The target is a GNAT family acetyltransferase from Parvimonas: MIKLLTLEEIKNKKYEIAKIYKEVFKTDDSTADFLVTRIDESLGLNIIICGAFEEEKLIGFVYGVDFLKENWWAMQIDEKLPKGTDWYKNTFELNELAVLEKYQSKGYGKELMKCLIENFKGDKILLSTKKFENEKVINFYHKLGFKDLINPFEYPNGEYETSIVLYLNK

The starting design is a 67-residue minibinder: MGRLFFENPEEAIARLRSLSPDSDESFEVEERDGKYYLFYFKRPMPPSTYEVSREEFEEAKRLIEAL

Folding the sequences together gives this model.
Amino acid sequence: MIKLLTLEEIKNKKYEIAKIYKEVFKTDDSTADFLVTRIDESLGLNIIICGAFEEEKLIGFVYGVDFLKENWWAMQIDEKLPKGTDWYKNTFELNELAVLEKYQSKGYGKELMKCLIENFKGDKILLSTKKFENEKVINFYHKLGFKDLINPFEYPNGEYETSIVLYLNK
Amino acid sequence: MGRLFFENPEEAIARLRSLSPDSDESFEVEERDGKYYLFYFKRPMPPSTYEVSREEFEEAKRLIEAL
């Protein structure tokens, strides 16, 4: 089952979400705590979280927030954004998509993305993903209708690997 | 209201003063449109953002460059 979470459900499930993140990205408890804090900070930013459930157990999620000029990621990509569009108007940024390994390649990622696309406020979604050795993920987004916006993108201080910025117009 | 990783810029700078070079934490600074920012990273997450004073920015910049 795929579900758009209410604000009350987000408050109640943020720790489960963080545990899924920790497991999927093979990180630690302090990073999971950081994600909980980030979700809390985002409660006033038109946050959308969709959850995937098997027998009432949360097994995957997707979340995003408004793409704002003041966000660090916005600052990094700003100079490369094509002119002629106000990218800071009605634009959403996808922050995380994760499905527990046991449940991957079963369509949950696609259904989570459909839930996000149907429910976010605005008309554009931006995201980035690593460019190299990542063809399955890039093709996944392309099949959902995302297109290359900035390819390649190099973070100025090398914060992340060479990336591609993708966009979807609703 | 959710919990920030640091309550305020002063706490974030205090953490930066004690940071070792091999940490999975890092800091960046940026000046944009006449404002000064301190970013705190805990890998692999995007950073927490603090608007800081010019003086705090310059101190943070020196500390980051020393790492």
């Amino acid at each position: 089952m795929i579900k758009l979470l209410t604000l009350e459900e987000i408050k109640n499930k943020k720790y489960e979400i963080a545990k899924i993140y920790k497991e999927v990205f093979k990180t630690d408890d302090s990073t999971a705590d950081f994600l909980v804090t980030r979700i809390d900070e985002s409660l006033g930013l038109n946050i959308i979280i969709c959850g995937a459930f098997e027998e009432e157990k949360l097994i995957g999620f997707v979340y995003g927030v408004d793409f704002l000029k003041e966000n660090w990621w916005a600052m990094q990509i700003d100079e490369k954004l094509p002119k002629g569009t106000d990218w800071y108007k009605n634009t959403f940024e996808l922050n995380e998509l994760a499905v527990l390994e046991k449940y991957q390649s079963k369509g949950y990622g696609k259904e989570l993305m459909k839930c996000l696309i149907e429910n976010f406020k605005g008309d554009k979604i931006l995201l980035s993903t690593k460019k190299f050795e990542n063809e399955k993920v890039i093709n996944f987004y392309h099949k959902l209708g995302f297109k290359d916006l900035i390819n390649p993108f190099e973070y100025p201080n090398g914060e992340y690997e060479t990336s591609i910025v993708l966009y979807l117009n609703k | 209201m959710g919990r920030l990783f640091f309550e305020n810029p002063e706490e974030a700078i205090a953490r930066l003063r004690s940071l070792s070079p091999d940490s999975d934490e890092s800091f960046e600074v940026e000046e944009r449109d006449g404002k000064y920012y301190l970013f705190y990273f805990k890998r692999p997450m995007p950073p927490s953002t603090y608007e800081v004073s010019r003086e705090e920015f310059e101190e943070a910049k020196r500390l980051i460059e020393a790492l």

On the target, the site includes a helical face bearing Y21, F34, L35 and R38, a patch formed by W72 and M75, and a loop carrying E159 and Y160. The binder meets it with strands and loops, including a loop spanning positions 42 to 47. Every structure and outcome here comes from computation, with nothing measured in a lab. Each round alters the incumbent, the best design so far, and is judged against it.

## Round 1: positions 5, 39, 43 and 44

We begin with F to L at position 5, F to N at 39, R to K at 43 and P to N at 44. Binder F5 touches target F34, and F39 touches target W72 and M75. The backbones of R43 and P44 hydrogen-bond to target T31 and Y160, respectively. Is this set a predicted upgrade?

Prediction: No, a downgrade. The variant has no reliable placement on the target. Losing the ring at 39 may matter, but the four replacements cannot be judged separately.

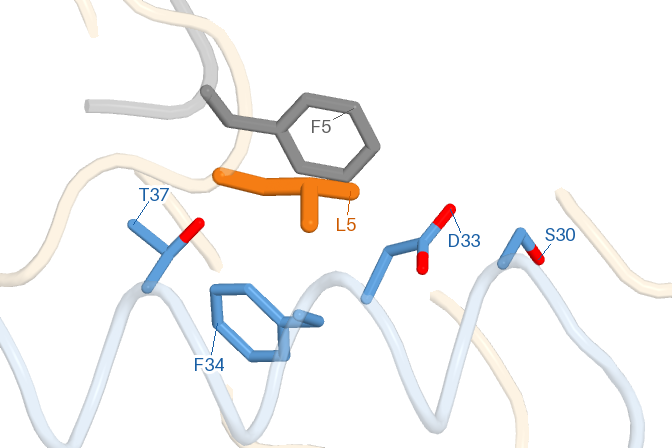
F to L at position 5 near target F34 and T37, with the old side chain gray, the new one orange and target residues blue. These views use one predicted model apiece and draw its polar contacts as dashes; only those that persist from model to model count as bonds in the text.

## Round 2: position 47

Binder loop residue P47 rests against target W72, and its backbone hydrogen-bonds to target R38. Is P to Y at position 47 predicted to strengthen or weaken binding?

Prediction: Weaken it, leaving the binding mode uncertain. Proline's compact ring may both shape the loop and fit where tyrosine cannot.

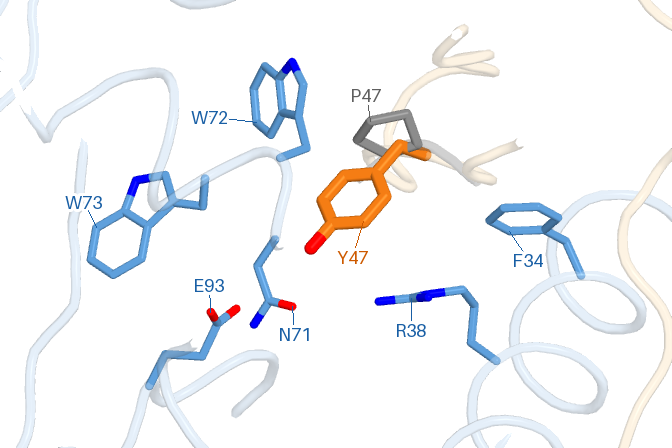
P to Y at position 47, with target F34, R38 and W72.

## Round 3: position 4

Binder L4, in the N-terminal loop, contacts target E41. In what direction, if any, would L to Y at position 4 move predicted binding?

Prediction: It stays about where it is, so we keep the incumbent. Y4 lies against target S30, D33 and F34, apparently trading one patch for another of similar value.

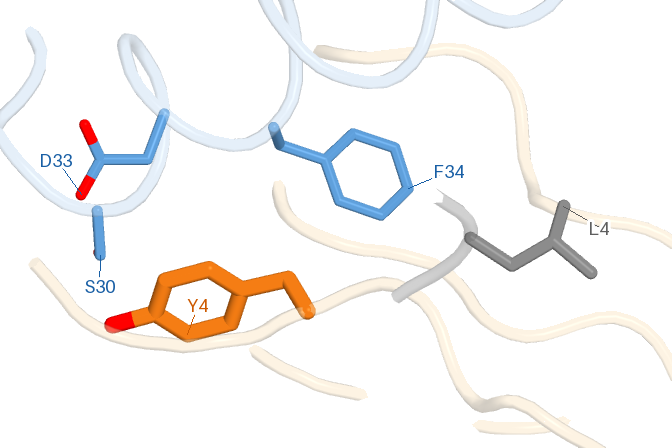
L to Y at position 4 near target S30, D33 and F34, with the old binder laid onto the new pose.

## Round 4: position 45

Binder M45 reaches from its loop to target Y21, F34 and L35, with a backbone hydrogen bond to Y160. Would you label M to L at position 45 a predicted gain, loss or neutral change?

Prediction: A gain, and we carry it forward. L45 keeps those contacts and adds target T31. Leucine, branched and less flexible than methionine, probably fits this hydrophobic pocket more snugly.

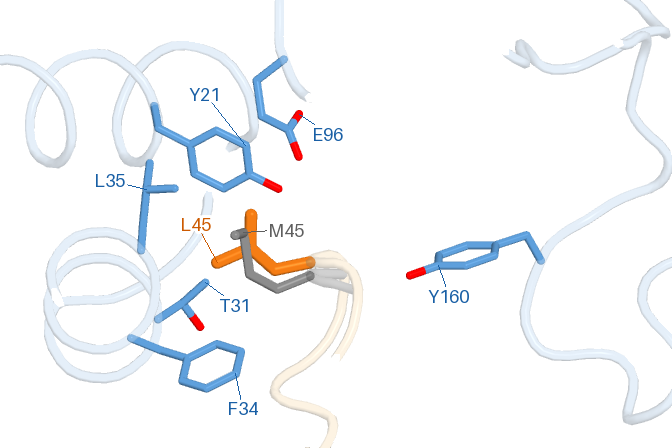
M to L at position 45, with target Y21, T31, F34 and L35.

## Round 5: position 5

In the incumbent, binder loop residue F5 leans on target T37. Does F to Q at position 5 enhance predicted binding?

Prediction: Yes, and Q5 stays. It touches target F34, while binder E28 regains a contact with target N157. A polar side chain may suit the edge of the site, though the contacts offer no clear explanation.

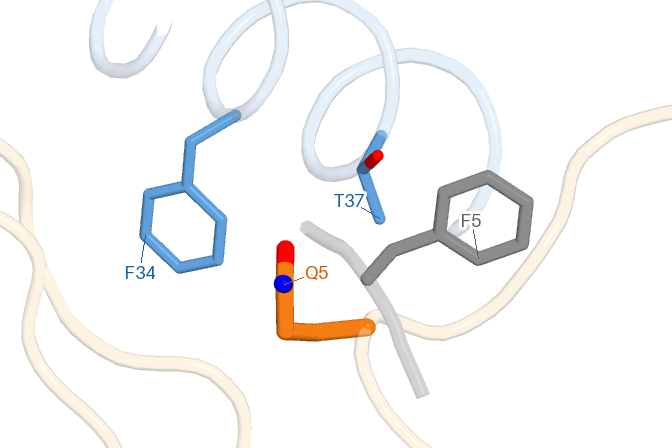
F to Q at position 5, with target F34 and T37.

## Round 6: position 39

Binder F39, on the second strand, lies against target W72 and M75. Is F to W at position 39 a predicted upgrade?

Prediction: No, a large downgrade, with no dependable model of the complex. The larger indole probably overfills a space that accommodates phenylalanine.

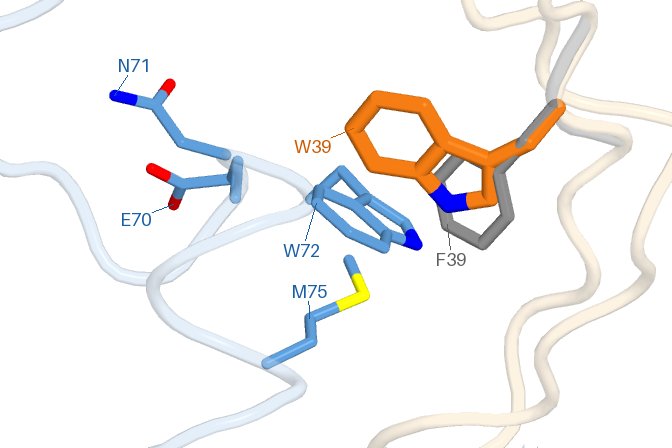
F to W at position 39 near target W72 and M75, with the variant laid onto the earlier design's pose.

## Round 7: position 40

Next along that strand, binder Y40 contacts target F34. Is Y to N at position 40 predicted to strengthen or weaken binding?

Prediction: Weaken it greatly, and the docking becomes uncertain. Short, polar asparagine likely cannot cover F34 as an aromatic ring does.

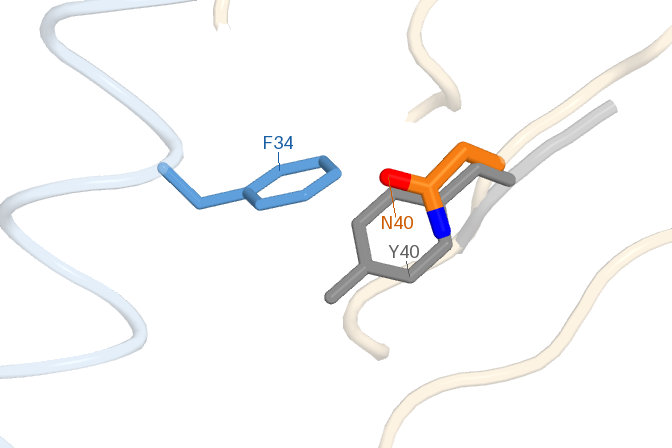
Y to N at position 40, with target F34.

## Round 8: position 45

Binder L45 sits among target Y21, T31, F34 and L35. Which way, if any, would L to Y at position 45 move predicted binding?

Prediction: Sharply downward, with no trustworthy pose. A pocket that accepts methionine and leucine may lack room for a rigid ring and its hydroxyl.

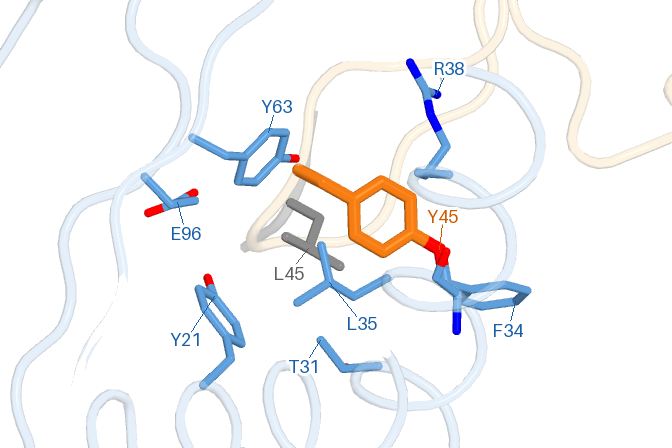
L to Y at position 45, with target Y21, T31, F34 and L35.

## Round 9: position 47

P to Y at position 47 returns, now in a binder carrying Q5 and L45. P47 still meets target W72 and R38. Is the predicted result a gain, a loss or neutral?

Prediction: A large loss, again without a credible placement. The repeat supports the idea that this spot needs proline's shape or small size.

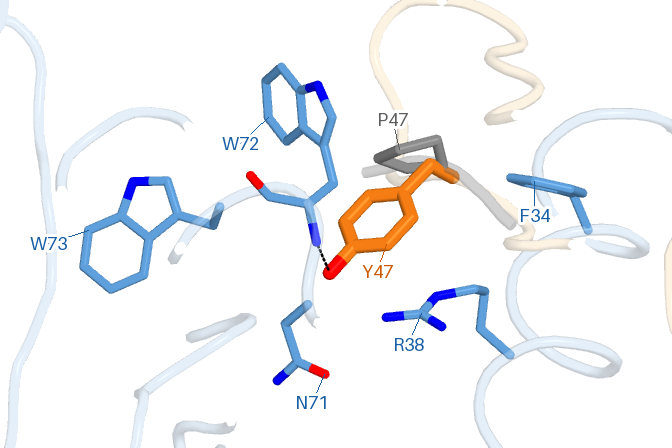
P to Y at position 47, with target R38, W72 and W73.

## Round 10: position 43

Binder loop residue R43 hydrogen-bonds through its backbone to target T31, and also bonds to the backbone of target E159. Does R to L at position 43 enhance predicted binding?

Prediction: Yes, and this becomes the incumbent. L43 gives up those bonds and settles against target Y160. Covering an aromatic ring may be worth more than polar bonds that compete with water.

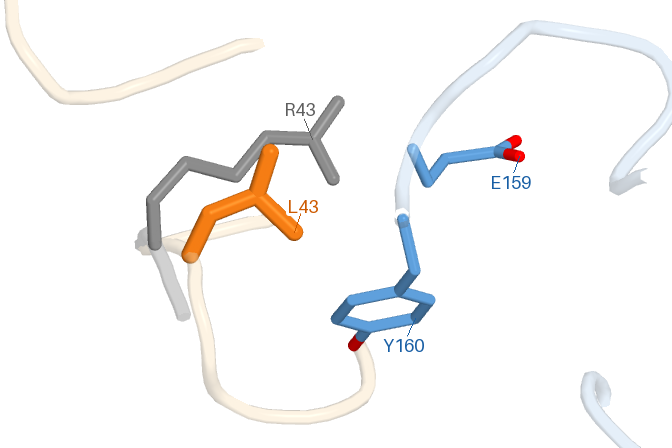
R to L at position 43, with target E159 and Y160.

## Round 11: position 42

The neighboring binder residue, K42, lies along target S30, T31 and F34. Is K to L at position 42 a predicted upgrade?

Prediction: No, a steep downgrade, and the binder's placement is in doubt. Lysine's reach and charged tip may suit this partly polar surface, at least with the present neighbors.

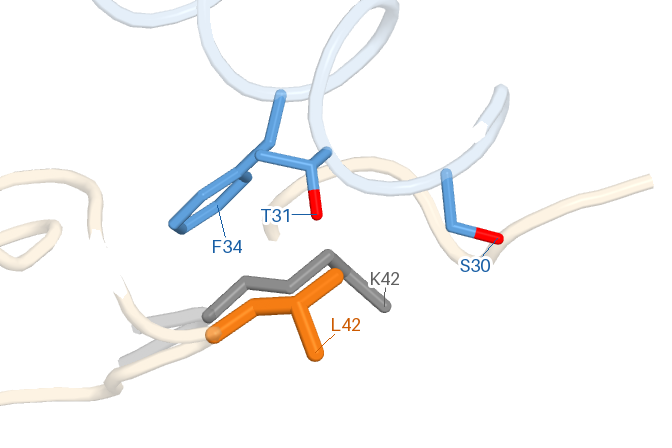
K to L at position 42, with target S30, T31 and F34.

## Round 12: position 6

Binder F6, in the N-terminal loop, makes no lasting target contact. Is F to P at position 6 predicted to strengthen or weaken binding?

Prediction: Weaken it. P6 also stays off the target, while binder L4 picks up target S30 and Q5 picks up T37. These contacts do not explain the loss.

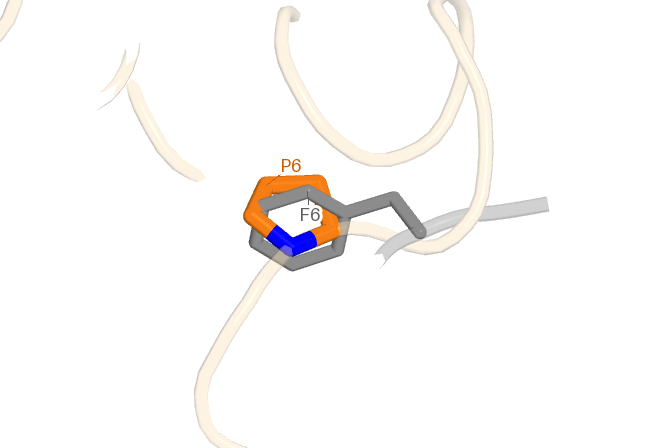
F to P at position 6, with no target residue close enough to draw.

## Round 13: positions 28, 30, 40 and 41

Consider four strand replacements: E to D at position 28, E to K at 30, Y to A at 40 and F to H at 41. On the target, E28 meets N157 and E159, E30 touches M75 and hydrogen-bonds to Q76, Y40 covers F34, and F41 touches W72 and E159. In what direction, if any, does predicted binding move?

Prediction: Far downward. A40 only grazes target F34, K30 loses the bond to Q76, and D28 and H41 no longer nestle against E159. The loss at 40 echoes round 7, but all four may contribute.

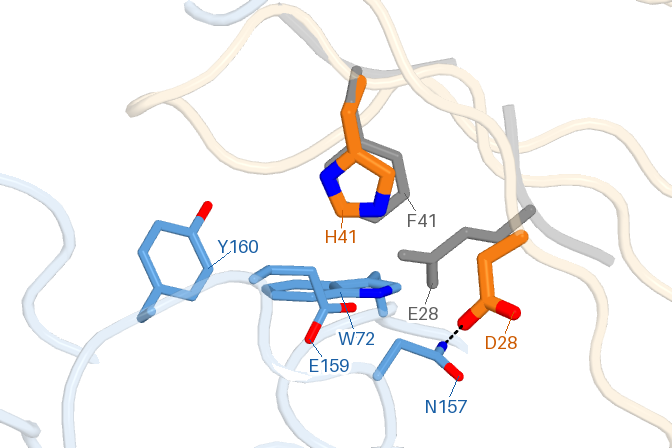
E to D at position 28 and F to H at 41, with target W72, N157 and E159.

## Round 14: positions 30, 42, 46 and 48

Now take E to Q at position 30, K to L at 42, P to L at 46 and S to L at 48. E30 and K42 sit as before. The backbone of P46 hydrogen-bonds to target R38, while S48, on the third strand, touches target F34 and hydrogen-bonds to E41. Is this a predicted gain, loss or neutral change?

Prediction: A gain, and all four are kept. L46 retains the backbone bond and adds side-chain contact with target R38, W72 and N95. L48 spreads across target F34, T37, R38 and E41. Q30 keeps target M75 but loses Q76, and L42 keeps lysine's partners. The added nonpolar coverage plausibly helps, though no single replacement can be credited. Notice that L42, costly alone, is tolerated in this company.

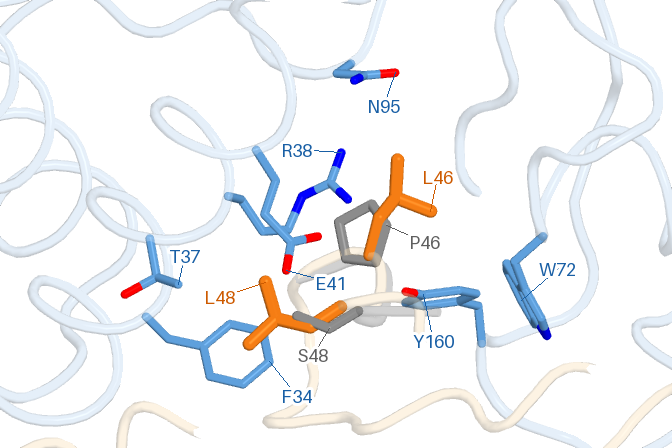
P to L at position 46 and S to L at 48, with target F34, R38, E41 and W72.

## Round 15: positions 28, 37, 42 and 45

Here we have E to F at position 28, Y to F at 37, L to A at 42 and L to H at 45. On the target, E28 hydrogen-bonds to W72, Y37 touches E70 and M75, L42 touches S30, T31 and F34, and L45 fills the pocket by Y21. Does the set enhance predicted binding?

Prediction: No, it reduces it greatly, leaving no convincing pose. A polar ring at 45 is a suspect, given round 8, but its effect is not isolated.

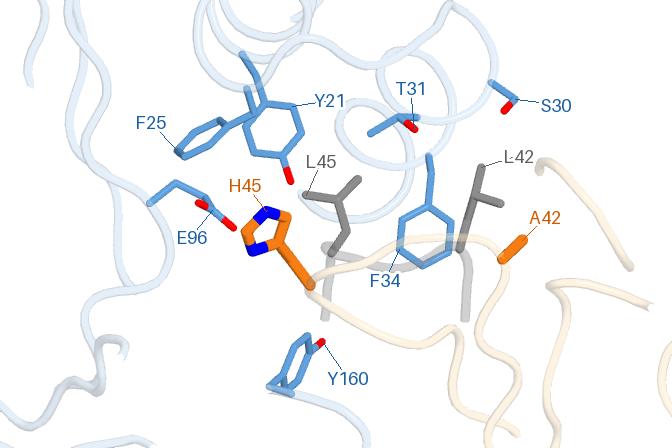
L to H at position 45 and L to A at 42, with target Y21, S30, T31 and F34.

## Round 16: position 43

Binder L43 now contacts target E159 and Y160. Is L to R at position 43 a predicted upgrade?

Prediction: No, a downgrade. R43 merely brushes target T31, despite the acidic E159 nearby. As in round 10, nonpolar contact with Y160 seems more useful.

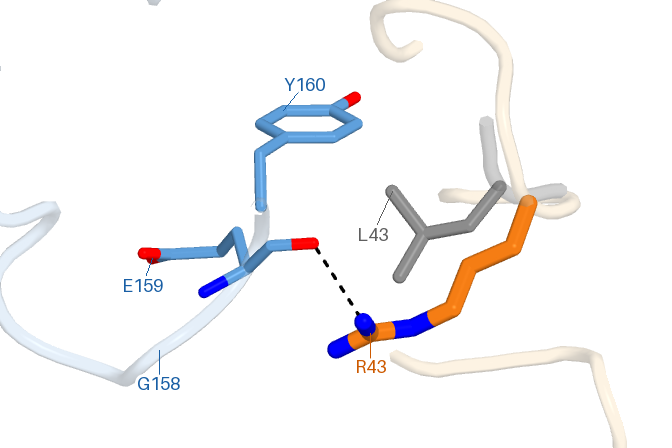
L to R at position 43, with target E159 and Y160.

## Round 17: positions 3, 30, 42 and 48

Try R to P at position 3, Q to R at 30, L to K at 42 and L to S at 48. On the target, R3 skims D33 and T37, Q30 touches M75, L42 lies by S30, T31 and F34, and L48 spans F34, T37, R38 and E41. Is binding predicted to strengthen or weaken?

Prediction: Neither; it stays about the same, and the incumbent stands. P3 has no lasting contact and R30 keeps target M75. K42 and S48 hydrogen-bond to target S30 and E41, respectively, perhaps offsetting lost packing. L46 remains, which hints, without proving, that it matters in round 14.

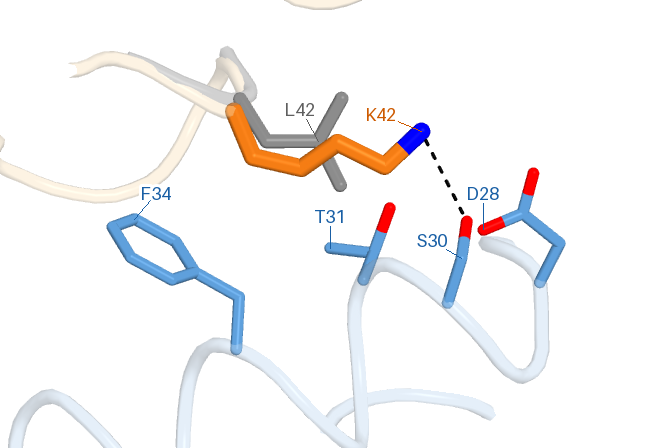
L to K at position 42, with target S30, T31 and F34.

## Round 18: position 6

We revisit F to P at position 6, with the round 14 replacements in place. Binder F6 still has no regular partner on the target. Which way, if any, does predicted binding move?

Prediction: Upward, and P6 is kept. It stays clear of the target, but the backbone of binder G2 now hydrogen-bonds to target D33, and Q5 regains target F34. Proline may reposition the N-terminal loop, though given round 12, any benefit seems to depend on context.

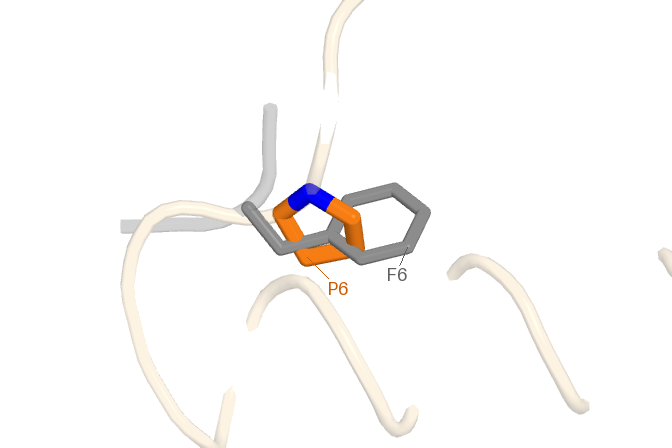
F to P at position 6, with no target residue near enough to be shown.

## What this target wants

The best design overall is the round 18 variant: MGRLQPENPEEAIARLRSLSPDSDESFEVQERDGKYYLFYFLLPLLPLTYEVSREEFEEAKRLIEAL

It carries Q5, P6, Q30, L42, L43, L45, L46 and L48. Its modelled interface is confident, and it is predicted to bind far better than the starting design.

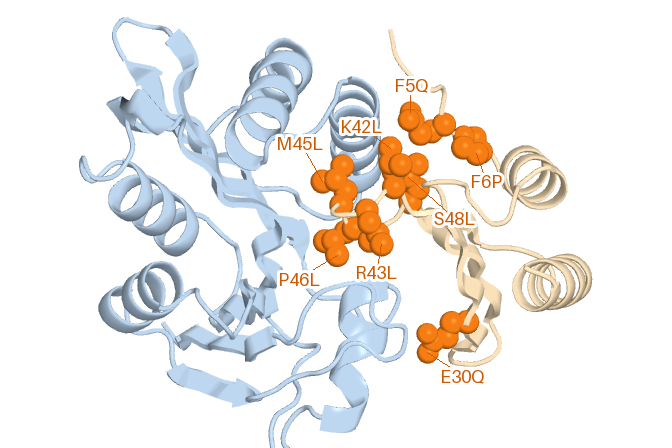
The final complex, with the target pale blue, the binder pale orange and the side chains that differ from the start as orange spheres.

The predictions favor a binder loop that offers moderately sized nonpolar side chains while its backbone hydrogen-bonds to target R38 and Y160. The clearest preferences are leucine at 45, in the pocket of target Y21, F34 and L35, and leucine at 43, against target Y160. Leucine at 46, by target R38 and W72, has support only in combination. On the second strand, the predictions favor keeping F39 against target W72 and M75, and Y40 over target F34.

At the margins, glutamine is preferred to phenylalanine at 5, and positions 30 and 48 appear more flexible. Leucine at 42 and proline at 6 work only in some backgrounds. The predictions argue against tyrosine at 45 or 47, tryptophan at 39, a small side chain at 40 and arginine at 43.